The target is a coiled-coil protein from Legionella, and the binder is a small two-helix protein.

Target sequence: MSDEHKEFTFLDSIDDEMHENILRLDQKLKGLQAEIAVKIDALATPKDEAASERKAQLIMLSEEVNKAIDSIKTLVNTVIAEDISPKEFQKINQETLDSLREMFKDNVDKISKIKEKF

Starting binder: NDLEDIIDRIKETIKEFVEQIFKYFRKKMKKKGNDDEEEELEKELSKLLKAFIEFFEELKKLFN

Folding the sequences together gives this model.
Amino acid sequence: MSDEHKEFTFLDSIDDEMHENILRLDQKLKGLQAEIAVKIDALATPKDEAASERKAQLIMLSEEVNKAIDSIKTLVNTVIAEDISPKEFQKINQETLDSLREMFKDNVDKISKIKEKF
Amino acid sequence: NDLEDIIDRIKETIKEFVEQIFKYFRKKMKKKGNDDEEEELEKELSKLLKAFIEFFEELKKLFN
Repeated sequence: MSDEHKEFTFLDSIDDEMHENILRLDQKLKGLQAEIAVKIDALATPKDEAASERKAQLIMLSEEVNKAIDSIKTLVNTVIAEDISPKEFQKINQETLDSLREMFKDNVDKISKIKEKF
Repeated sequence: NDLEDIIDRIKETIKEFVEQIFKYFRKKMKKKGNDDEEEELEKELSKLLKAFIEFFEELKKLFN
């Protein structure tokens, strides 16, 4: 009912084909994120350290996947909703590239800590 | 495996999002055909796609 959680603010400002494509892609990503969440939920209380490590790794994977998906959705929303030029896109794109690089560095460290703990 | 398949499908879906950005900009540039501006846009979108692909490929390696 409420539109307070609408992820794309530009849908009235683009043609119907692009609108449908973006909504389809959004639903597809949400479905894939849900598939990962189902796998995490299927891991009942871990019974040994190997199972605990696997569950921790899947939770970390889900979080990193969600961050990357949020990055592309935010970029799409910014580009279209703010009507930025191709030249301005280069600057905004660099911020996205930098963010992905920092997440990658963090992922290596996080996985190493998970493996050492178990 | 099943998890790698999910990640690969996410990568393909992100590629389609990048294609929507390209399509959006091409419509804005209309038929002018500024080869330099379009080529630069393609280079920027290639950087974006490569960064996402590398991110997900490294996630797959970490979880093997």

Every structure and every outcome described here comes from computation; nothing has been measured in a lab.

## Round 1: Q20E and F52Y

Q20, on the binder's first helix, packs on the target's N21. F52, on the second helix, sits against the target's A68, I72 and L100. Would you expect Q20E and F52Y together to destabilise the binder–target complex?

No, predicted stability stays about the same, and the starting design remains the running best. E20 keeps its contact with N21 and adds a hydrogen bond to it. Y52 holds all of F52's packing and gains hydrogen bonds to S71 and to the backbone of I72. Elsewhere, the binder's E44 loses a hydrogen bond to the target's Q90, which may offset some of the gain.

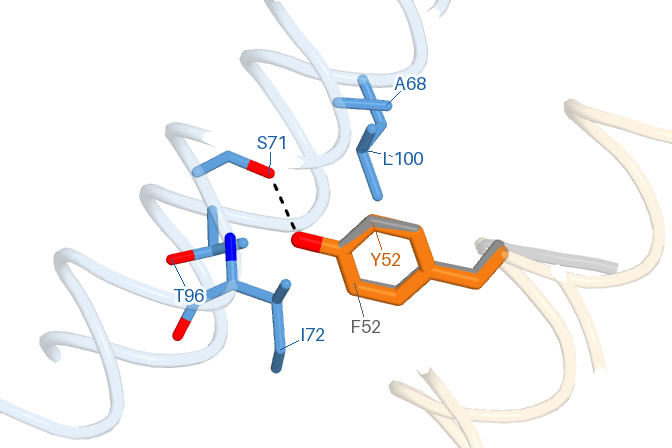
F52Y in close-up, with the old side chain in gray, the new one in orange and the target's A68, S71, I72, T96 and L100 in blue. Dashes in these pictures mark polar contacts in a single prediction; a bond that most other predictions lack is treated as absent in the text.

## Round 2: E38I, E44G and F55G

All three substitutions fall on the binder's second helix. E38 has no steady contact with the target. E44 packs on the target's F89 and Q90 and hydrogen-bonds to Q90 and N93. F55 packs on E64, A68, L100 and M103. Would swapping the running best for this triple variant improve our hit against the target?

No, the model calls it a setback, and the running best stands. I38 still finds nothing to touch. G44 keeps only a hydrogen bond from its backbone to N93, and G55 just grazes F104. Glycine has no side chain to fill the space a phenylalanine occupied, which probably hurts, though the three changes can't be separated.

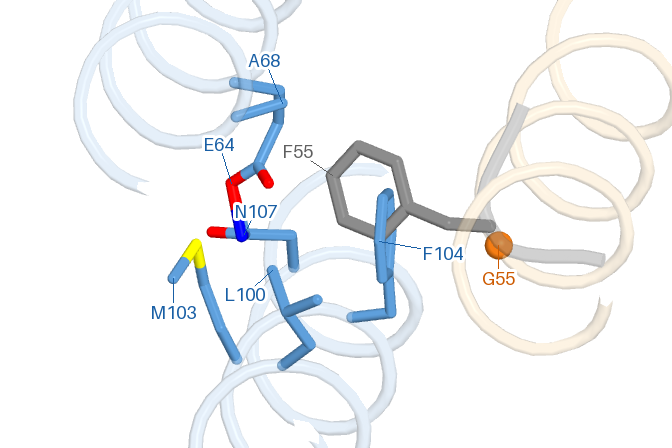
F55G in close-up, beside the target's E64, A68, L100, M103, F104 and N107.

## Round 3: I6L and T13Q

Both positions are on the first helix. I6 packs on the target's L32, E35, I36 and K39, while T13 packs on L25, K28 and L29. Is the interaction with the target likely to be reinforced by I6L and T13Q?

No, it is likely undermined, according to the prediction, so the running best doesn't change. L6 lets go of L32 and I36 and picks up L61. Q13 trades L25 for L32. These contacts are reshuffled more than lost, so they don't clearly explain the drop. One possibility is that glutamine, being more polar, is a poor neighbour for the target's leucines.

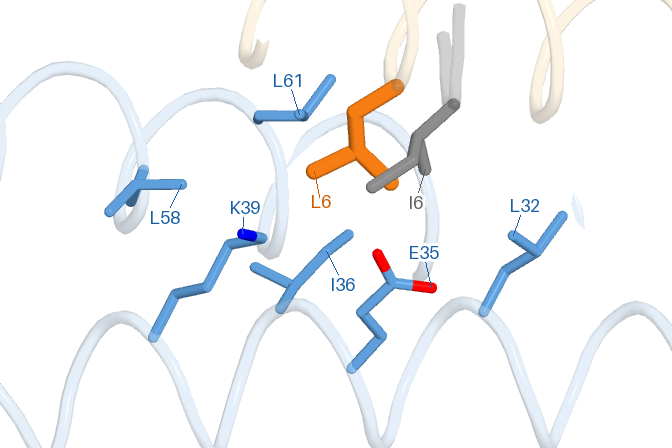
I6L in close-up, with the target's L32, E35, I36, K39, L58 and L61.

## Round 4: F17Y and F25H

Two phenylalanines on the first helix change here. F17 packs on the target's F8, L25, L29 and I72. F25 packs on V79, I84, S85, P86 and F89. Where does the F17Y and F25H variant land relative to the running best?

Far below it, by prediction, and the running best is kept. Y17 now packs on I22 and L25 only, and H25 hardly meets V79. Histidine is smaller and more polar than phenylalanine, so it is likely a weak substitute in such a greasy setting. How much of the damage belongs to each substitution is unknown.

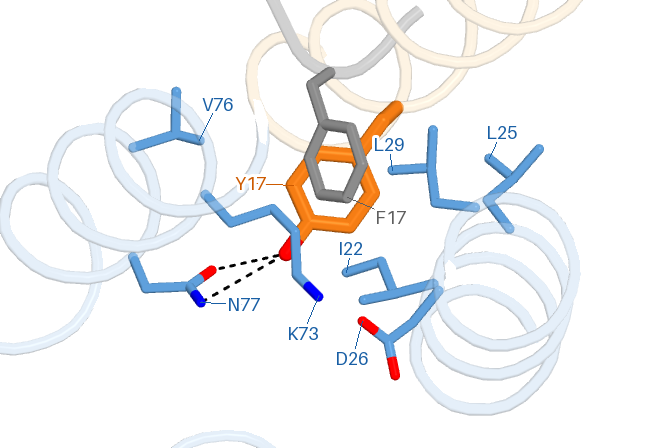
F17Y in close-up, with the target's I22, L25, D26, L29, K73, V76 and N77.

## Round 5: K23G and E58R

K23, on the first helix, only brushes the target's M18. E58, on the second, packs on F104. Is binding to the target preserved, improved or reduced following K23G and E58R?

Preserved, the model suggests. The variant ranks level with the running best, which is not replaced. G23 has no steady contact, and R58 still packs on F104 despite reversing the charge. With little contact to lose at 23 and the F104 packing intact at 58, a flat result seems reasonable.

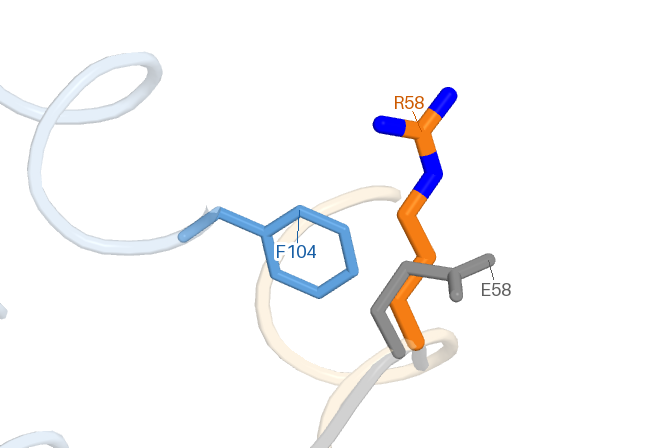
E58R in close-up, beside the target's F104.

## Round 6: Q20E, N34E and K47E

Q20E returns, this time with two new partners. Q20 packs on the target's N21. N34 sits in the loop between the binder's helices and has no steady target contact. K47, on the second helix, packs on L97. Does this variant weaken or strengthen the association of the binder with the target?

It strengthens it, on the model's prediction, and all three substitutions carry forward in a new running best. E20 again packs on N21 and hydrogen-bonds to it, and E34 still touches nothing. E47 forms a salt bridge with R101, where a negative side chain plausibly suits the target's positive one better than lysine did. The three arrive together, so the credit can't be divided.

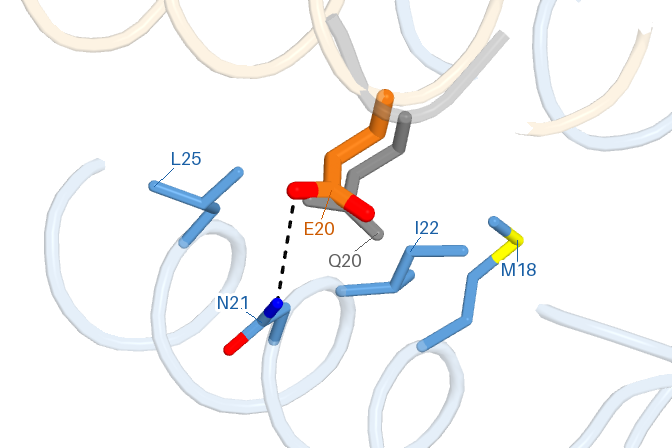
Q20E in close-up, with the target's M18, N21, I22 and L25.

## Round 7: D2N, L48I and F63M

D2, near the start of the first helix, makes a salt bridge with the target's K39. On the second helix, L48 packs on L75, T96 and L97, and F63 packs on Q57 and L61. Would you expect D2N, L48I and F63M to destabilise the complex?

Yes, the complex is likely destabilised, as modelled, and the running best holds. N2 barely reaches K39, I48 gives up L75, and M63 keeps only L61. Asparagine carries no charge, so it can't replace the salt bridge, and that may be part of the loss.

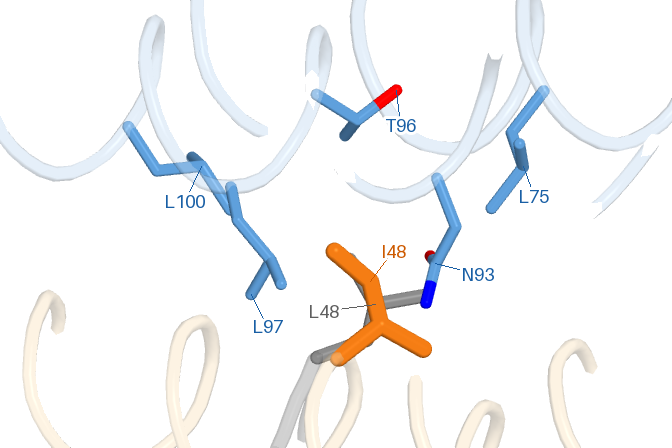
L48I in close-up, with the target's L75, N93, T96, L97 and L100.

## Round 8: E44K and E47A

Two glutamates on the second helix are replaced. E44 packs on and hydrogen-bonds to the target's Q90, and its backbone hydrogen-bonds to N93. E47 holds the salt bridge with R101. Would swapping the running best for the E44K and E47A variant improve our hit?

No, it's a predicted setback, and both glutamates stay. K44 still packs on Q90 and keeps its backbone bond to N93, but the side chain's hydrogen bond is gone. A47 hardly touches L97. Alanine is short and uncharged, so losing the pairing with R101 is a likely contributor.

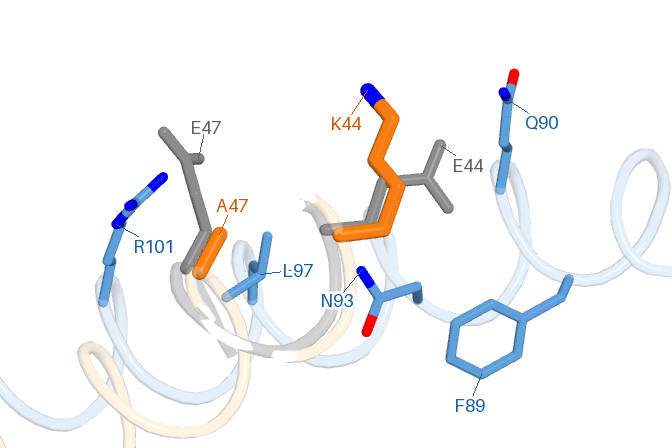
E44K and E47A in close-up, with the target's F89, Q90, N93, L97 and R101.

## Round 9: R9M, Y24I and F55N

On the first helix, R9 packs on the target's L32 and makes a salt bridge with E35, while Y24 packs on I14, M18, V79 and I80 and hydrogen-bonds to D83. On the second, F55 packs on E64, A68 and M103. Is the interaction likely to be reinforced by R9M, Y24I and F55N?

No, the prediction has it undermined, and nothing is carried forward. M9 keeps L32 but not the salt bridge. I24 gains I22 but loses I80 and the hydrogen bond to D83. N55 hydrogen-bonds to N107 and to the backbone of L100 and F104, yet packs on F104 alone. Those new polar contacts apparently don't make up for what the three changes give away.

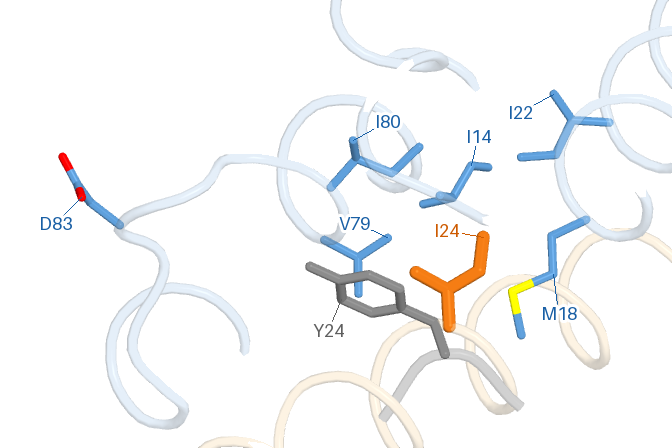
Y24I in close-up, with the target's I14, M18, I22, V79, I80 and D83.

## Round 10: F55Y and F63L

Both substitutions are on the second helix. F55 packs on the target's E64, A68 and M103, and F63 packs on Q57 and L61. Where does the F55Y and F63L variant land relative to the running best?

On par, by prediction, so the running best stays put. Y55 keeps all of F55's packing and adds hydrogen bonds to E64, both side chain and backbone. L63 holds L61 but drops Q57. Tyrosine preserves the aromatic ring, which probably explains why position 55 tolerates it.

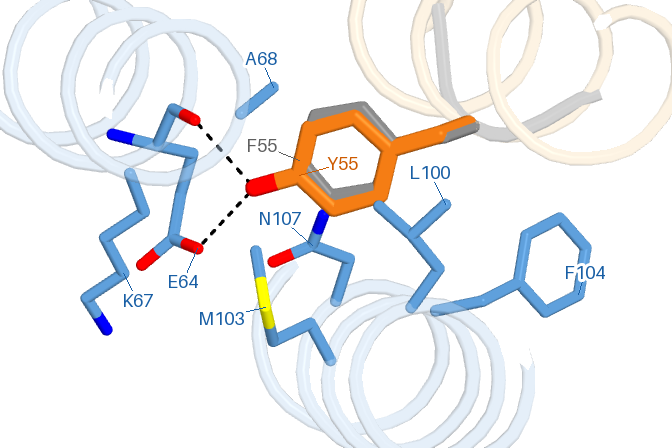
F55Y in close-up, with the target's E64, K67, A68, L100, M103, F104 and N107.

## Round 11: E58D and L62A

E58 packs on the target's F104 and V108. L62, near the end of the second helix, packs on Q57, M60, L61 and I111, and its backbone hydrogen-bonds to Q57. Is binding preserved, improved or reduced following E58D and L62A?

Reduced, the model predicts, and the running best is unchanged. D58 reaches only F104, and A62 packs only on I111, without the backbone bond. Both new side chains are shorter than the old ones, so lost packing is the likely cause, shared in unknown proportion.

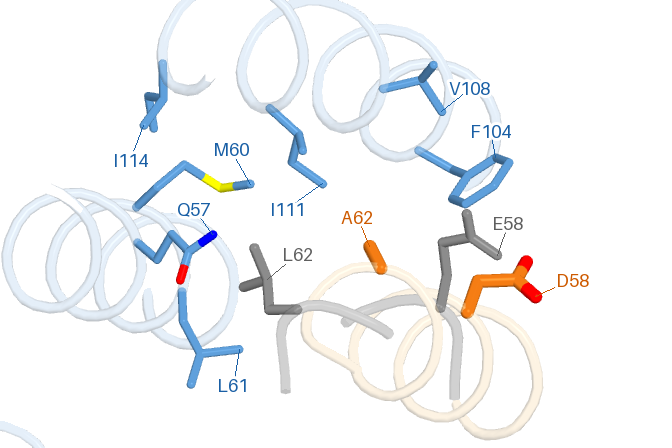
L62A and E58D in close-up, with the target's Q57, M60, L61, F104, V108, I111 and I114.

## Round 12: K23S and F52L

K23 grazes the target's M18 from the first helix. F52 packs on A68, I72 and L100 from the second. Does the K23S and F52L variant weaken or strengthen the association of the binder with the target?

It weakens it, in the model's estimate, and the running best survives. S23 grazes M18 just as lysine did. L52 keeps I72 and L100 but loses A68. Leucine is smaller than phenylalanine and has no ring, so it may fill this spot less well, though the pair was never split.

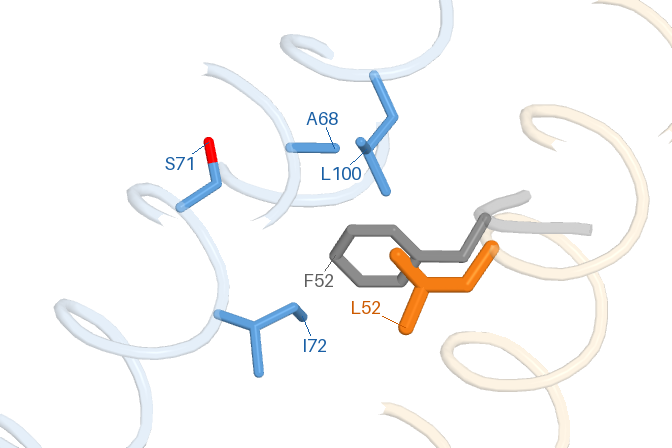
F52L in close-up, with the target's A68, S71, I72 and L100.

## Round 13: R9Y, T13L and F25L

All three positions are on the first helix. R9 packs on the target's L32 and pairs with E35. T13 packs on L25, K28 and L29. F25 packs on V79, I84, P86 and F89. Would you expect R9Y, T13L and F25L to destabilise the complex?

Yes, destabilisation is the prediction, and the running best remains. Y9 keeps L32 without the salt bridge, and the new leucine at 13 loses the target's L25. The one at 25 holds V79 and F89 but not I84 or P86. Leucine's smaller side chain probably covers less than phenylalanine did, but three changes at once leave the blame open.

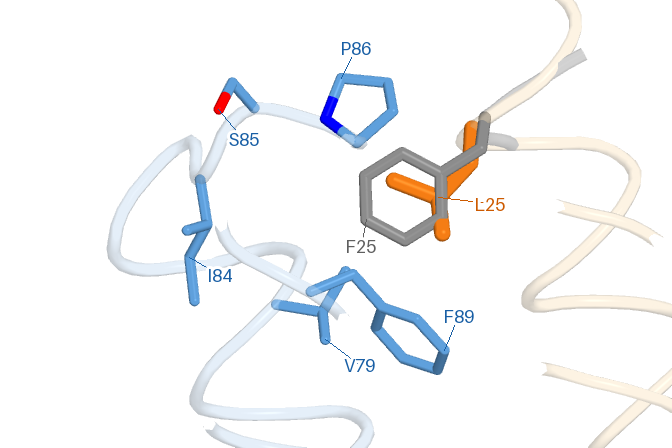
F25L in close-up, with the target's V79, I84, S85, P86 and F89.

## Round 14: T13I and F63L

T13 packs on the target's L25, K28 and L29 from the first helix. F63, at the far end of the second, packs on Q57 and L61. Would swapping the running best for the T13I and F63L variant improve our hit?

Yes, a predicted improvement, and both substitutions carry forward in a new running best. I13 touches the same residues as threonine did, and L63 keeps L61 while letting Q57 go. Isoleucine is greasier than threonine, which plausibly suits a site beside two target leucines. Neither substitution was tried alone.

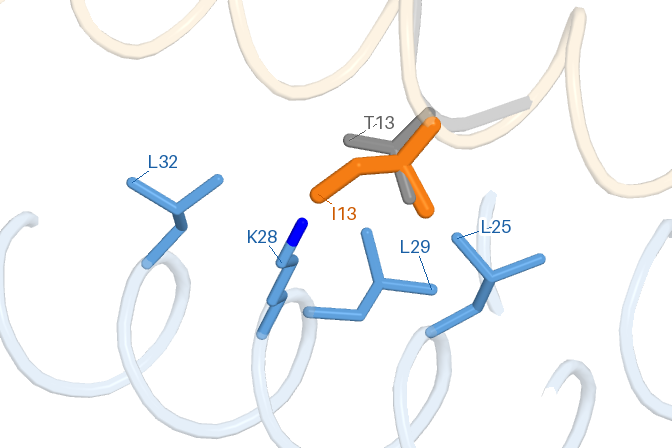
T13I in close-up, with the target's L25, K28, L29 and L32.

## Round 15: L48M and F52W

Both positions are on the second helix. L48 packs on the target's L97, and F52 on A68, I72 and L100. Is the interaction likely to be reinforced by L48M and F52W?

No, it is expected to be badly undermined, and the running best is kept. M48 leaves L97 for F89 and N93. W52 loses A68 but spreads over I72, L75, T96, L97 and L100, with a hydrogen bond to N93. More contact with a far worse result suggests that tryptophan may simply be too big here, although L48M could share the fault.

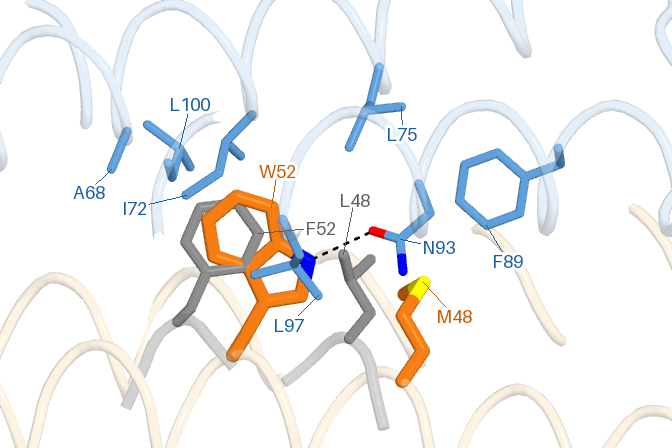
F52W and L48M in close-up, with the target's A68, I72, L75, F89, N93, L97 and L100.

## Round 16: K27Q, F55K and L59V

K27, on the first helix, has no steady target contact. On the second, F55 packs on the target's E64, A68, L100, M103 and F104, and L59 on L61, E64 and V65. Where does this variant land relative to the running best?

Far below it, the model predicts, so none of the three is adopted. Q27 gains a hydrogen bond to D15, and V59 loses only E64. K55 is left with F104 alone. Putting a charged lysine where an aromatic ring met greasy residues is a likely problem, though not an isolated one.

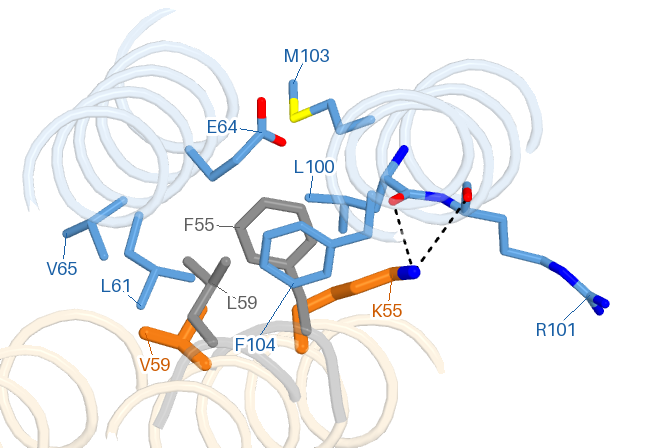
F55K and L59V in close-up, with the target's L61, E64, V65, L100, R101, M103 and F104.

## Round 17: F17L, F55H and F56Q

Three phenylalanines are replaced. F17, on the first helix, packs on the target's I22, L25, L29, I72 and V76. On the second, F55 packs on E64, A68, L100, M103 and F104, and F56 on V65 and A68. Is binding preserved, improved or reduced following F17L, F55H and F56Q?

Sharply reduced, by prediction, and the running best stands. L17 keeps L25 and I72, H55 keeps only F104, and Q56 swaps its packing for a hydrogen bond to E64. The replacements are smaller or more polar than phenylalanine, and the shared loss of greasy contact probably matters.

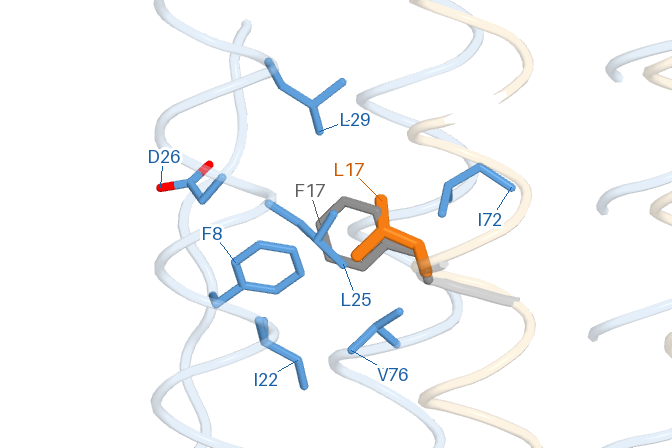
F17L in close-up, with the target's F8, I22, L25, D26, L29, I72 and V76.

## Round 18: I13T, F52Y and E58D

I13, on the first helix, packs on the target's L25, K28 and L29. On the second, F52 packs on A68, I72 and L100, and E58 on F104, V108 and I111. Does this variant weaken or strengthen the association of the binder with the target?

It weakens it, the model predicts, and the running best is not replaced. T13 touches the same residues as isoleucine. Y52 keeps F52's packing and again adds hydrogen bonds to S71 and the backbone of I72. D58 retains only F104. The shorter aspartate and the more polar threonine are both plausible contributors, but the trio can't be untangled.

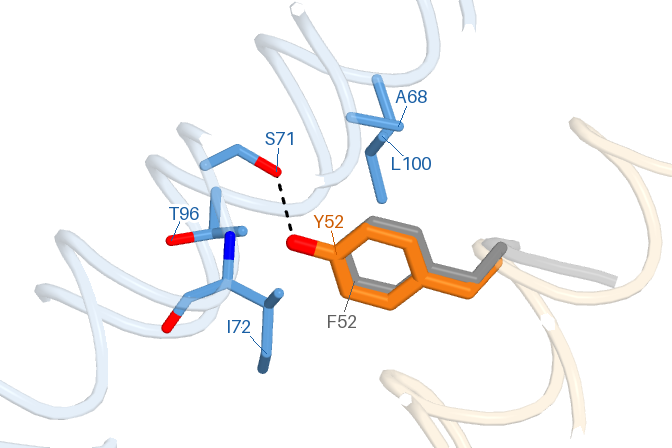
F52Y in close-up, with the target's A68, S71, I72, T96 and L100.

## What this target wants from a binder

The overall best is the round 14 design, which carries Q20E, N34E, K47E, T13I and F63L and is predicted to bind better than the starting binder.

Final binder: NDLEDIIDRIKEIIKEFVEEIFKYFRKKMKKKGEDDEEEELEKELSELLKAFIEFFEELKKLLN

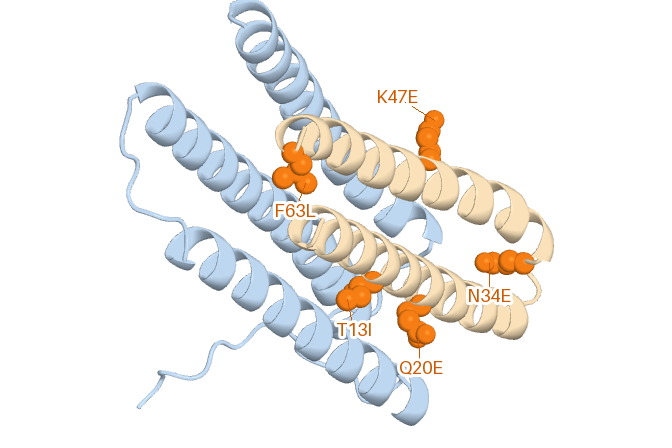
The whole final complex, with the target in pale blue, the binder in pale orange and the side chains that differ from the start as orange spheres.

The predictions favor a greasy, largely aromatic core. Binder positions 17, 25 and 55 look best as phenylalanine. Smaller or more polar replacements lost ground every time, always in company, and only tyrosine at 55 held level. Position 52 also favors phenylalanine: tyrosine came out level once and worse once, while leucine and tryptophan both came in variants that fell. Leucine is the safer choice at 48 and 62.

Position 13 seems to prefer isoleucine against the target's L25 and L29. Glutamine and leucine there, and a return to threonine, all sat in losing variants. Position 63 accepts leucine.

Around that core, charge should match the target. Glutamate at 47 faces R101, aspartate at 2 faces K39, and glutamate at 44 suits Q90. Variants that removed any of these fell, though never through a single change. Glutamate at 20 is well tolerated beside N21. At 58, aspartate appeared only in losing variants, while arginine held level.

What to avoid, then, is glycine, lysine or a small polar side chain in the aromatic core, and extra bulk at 52. New hydrogen bonds are no guarantee either, since several variants gained them and still ranked lower.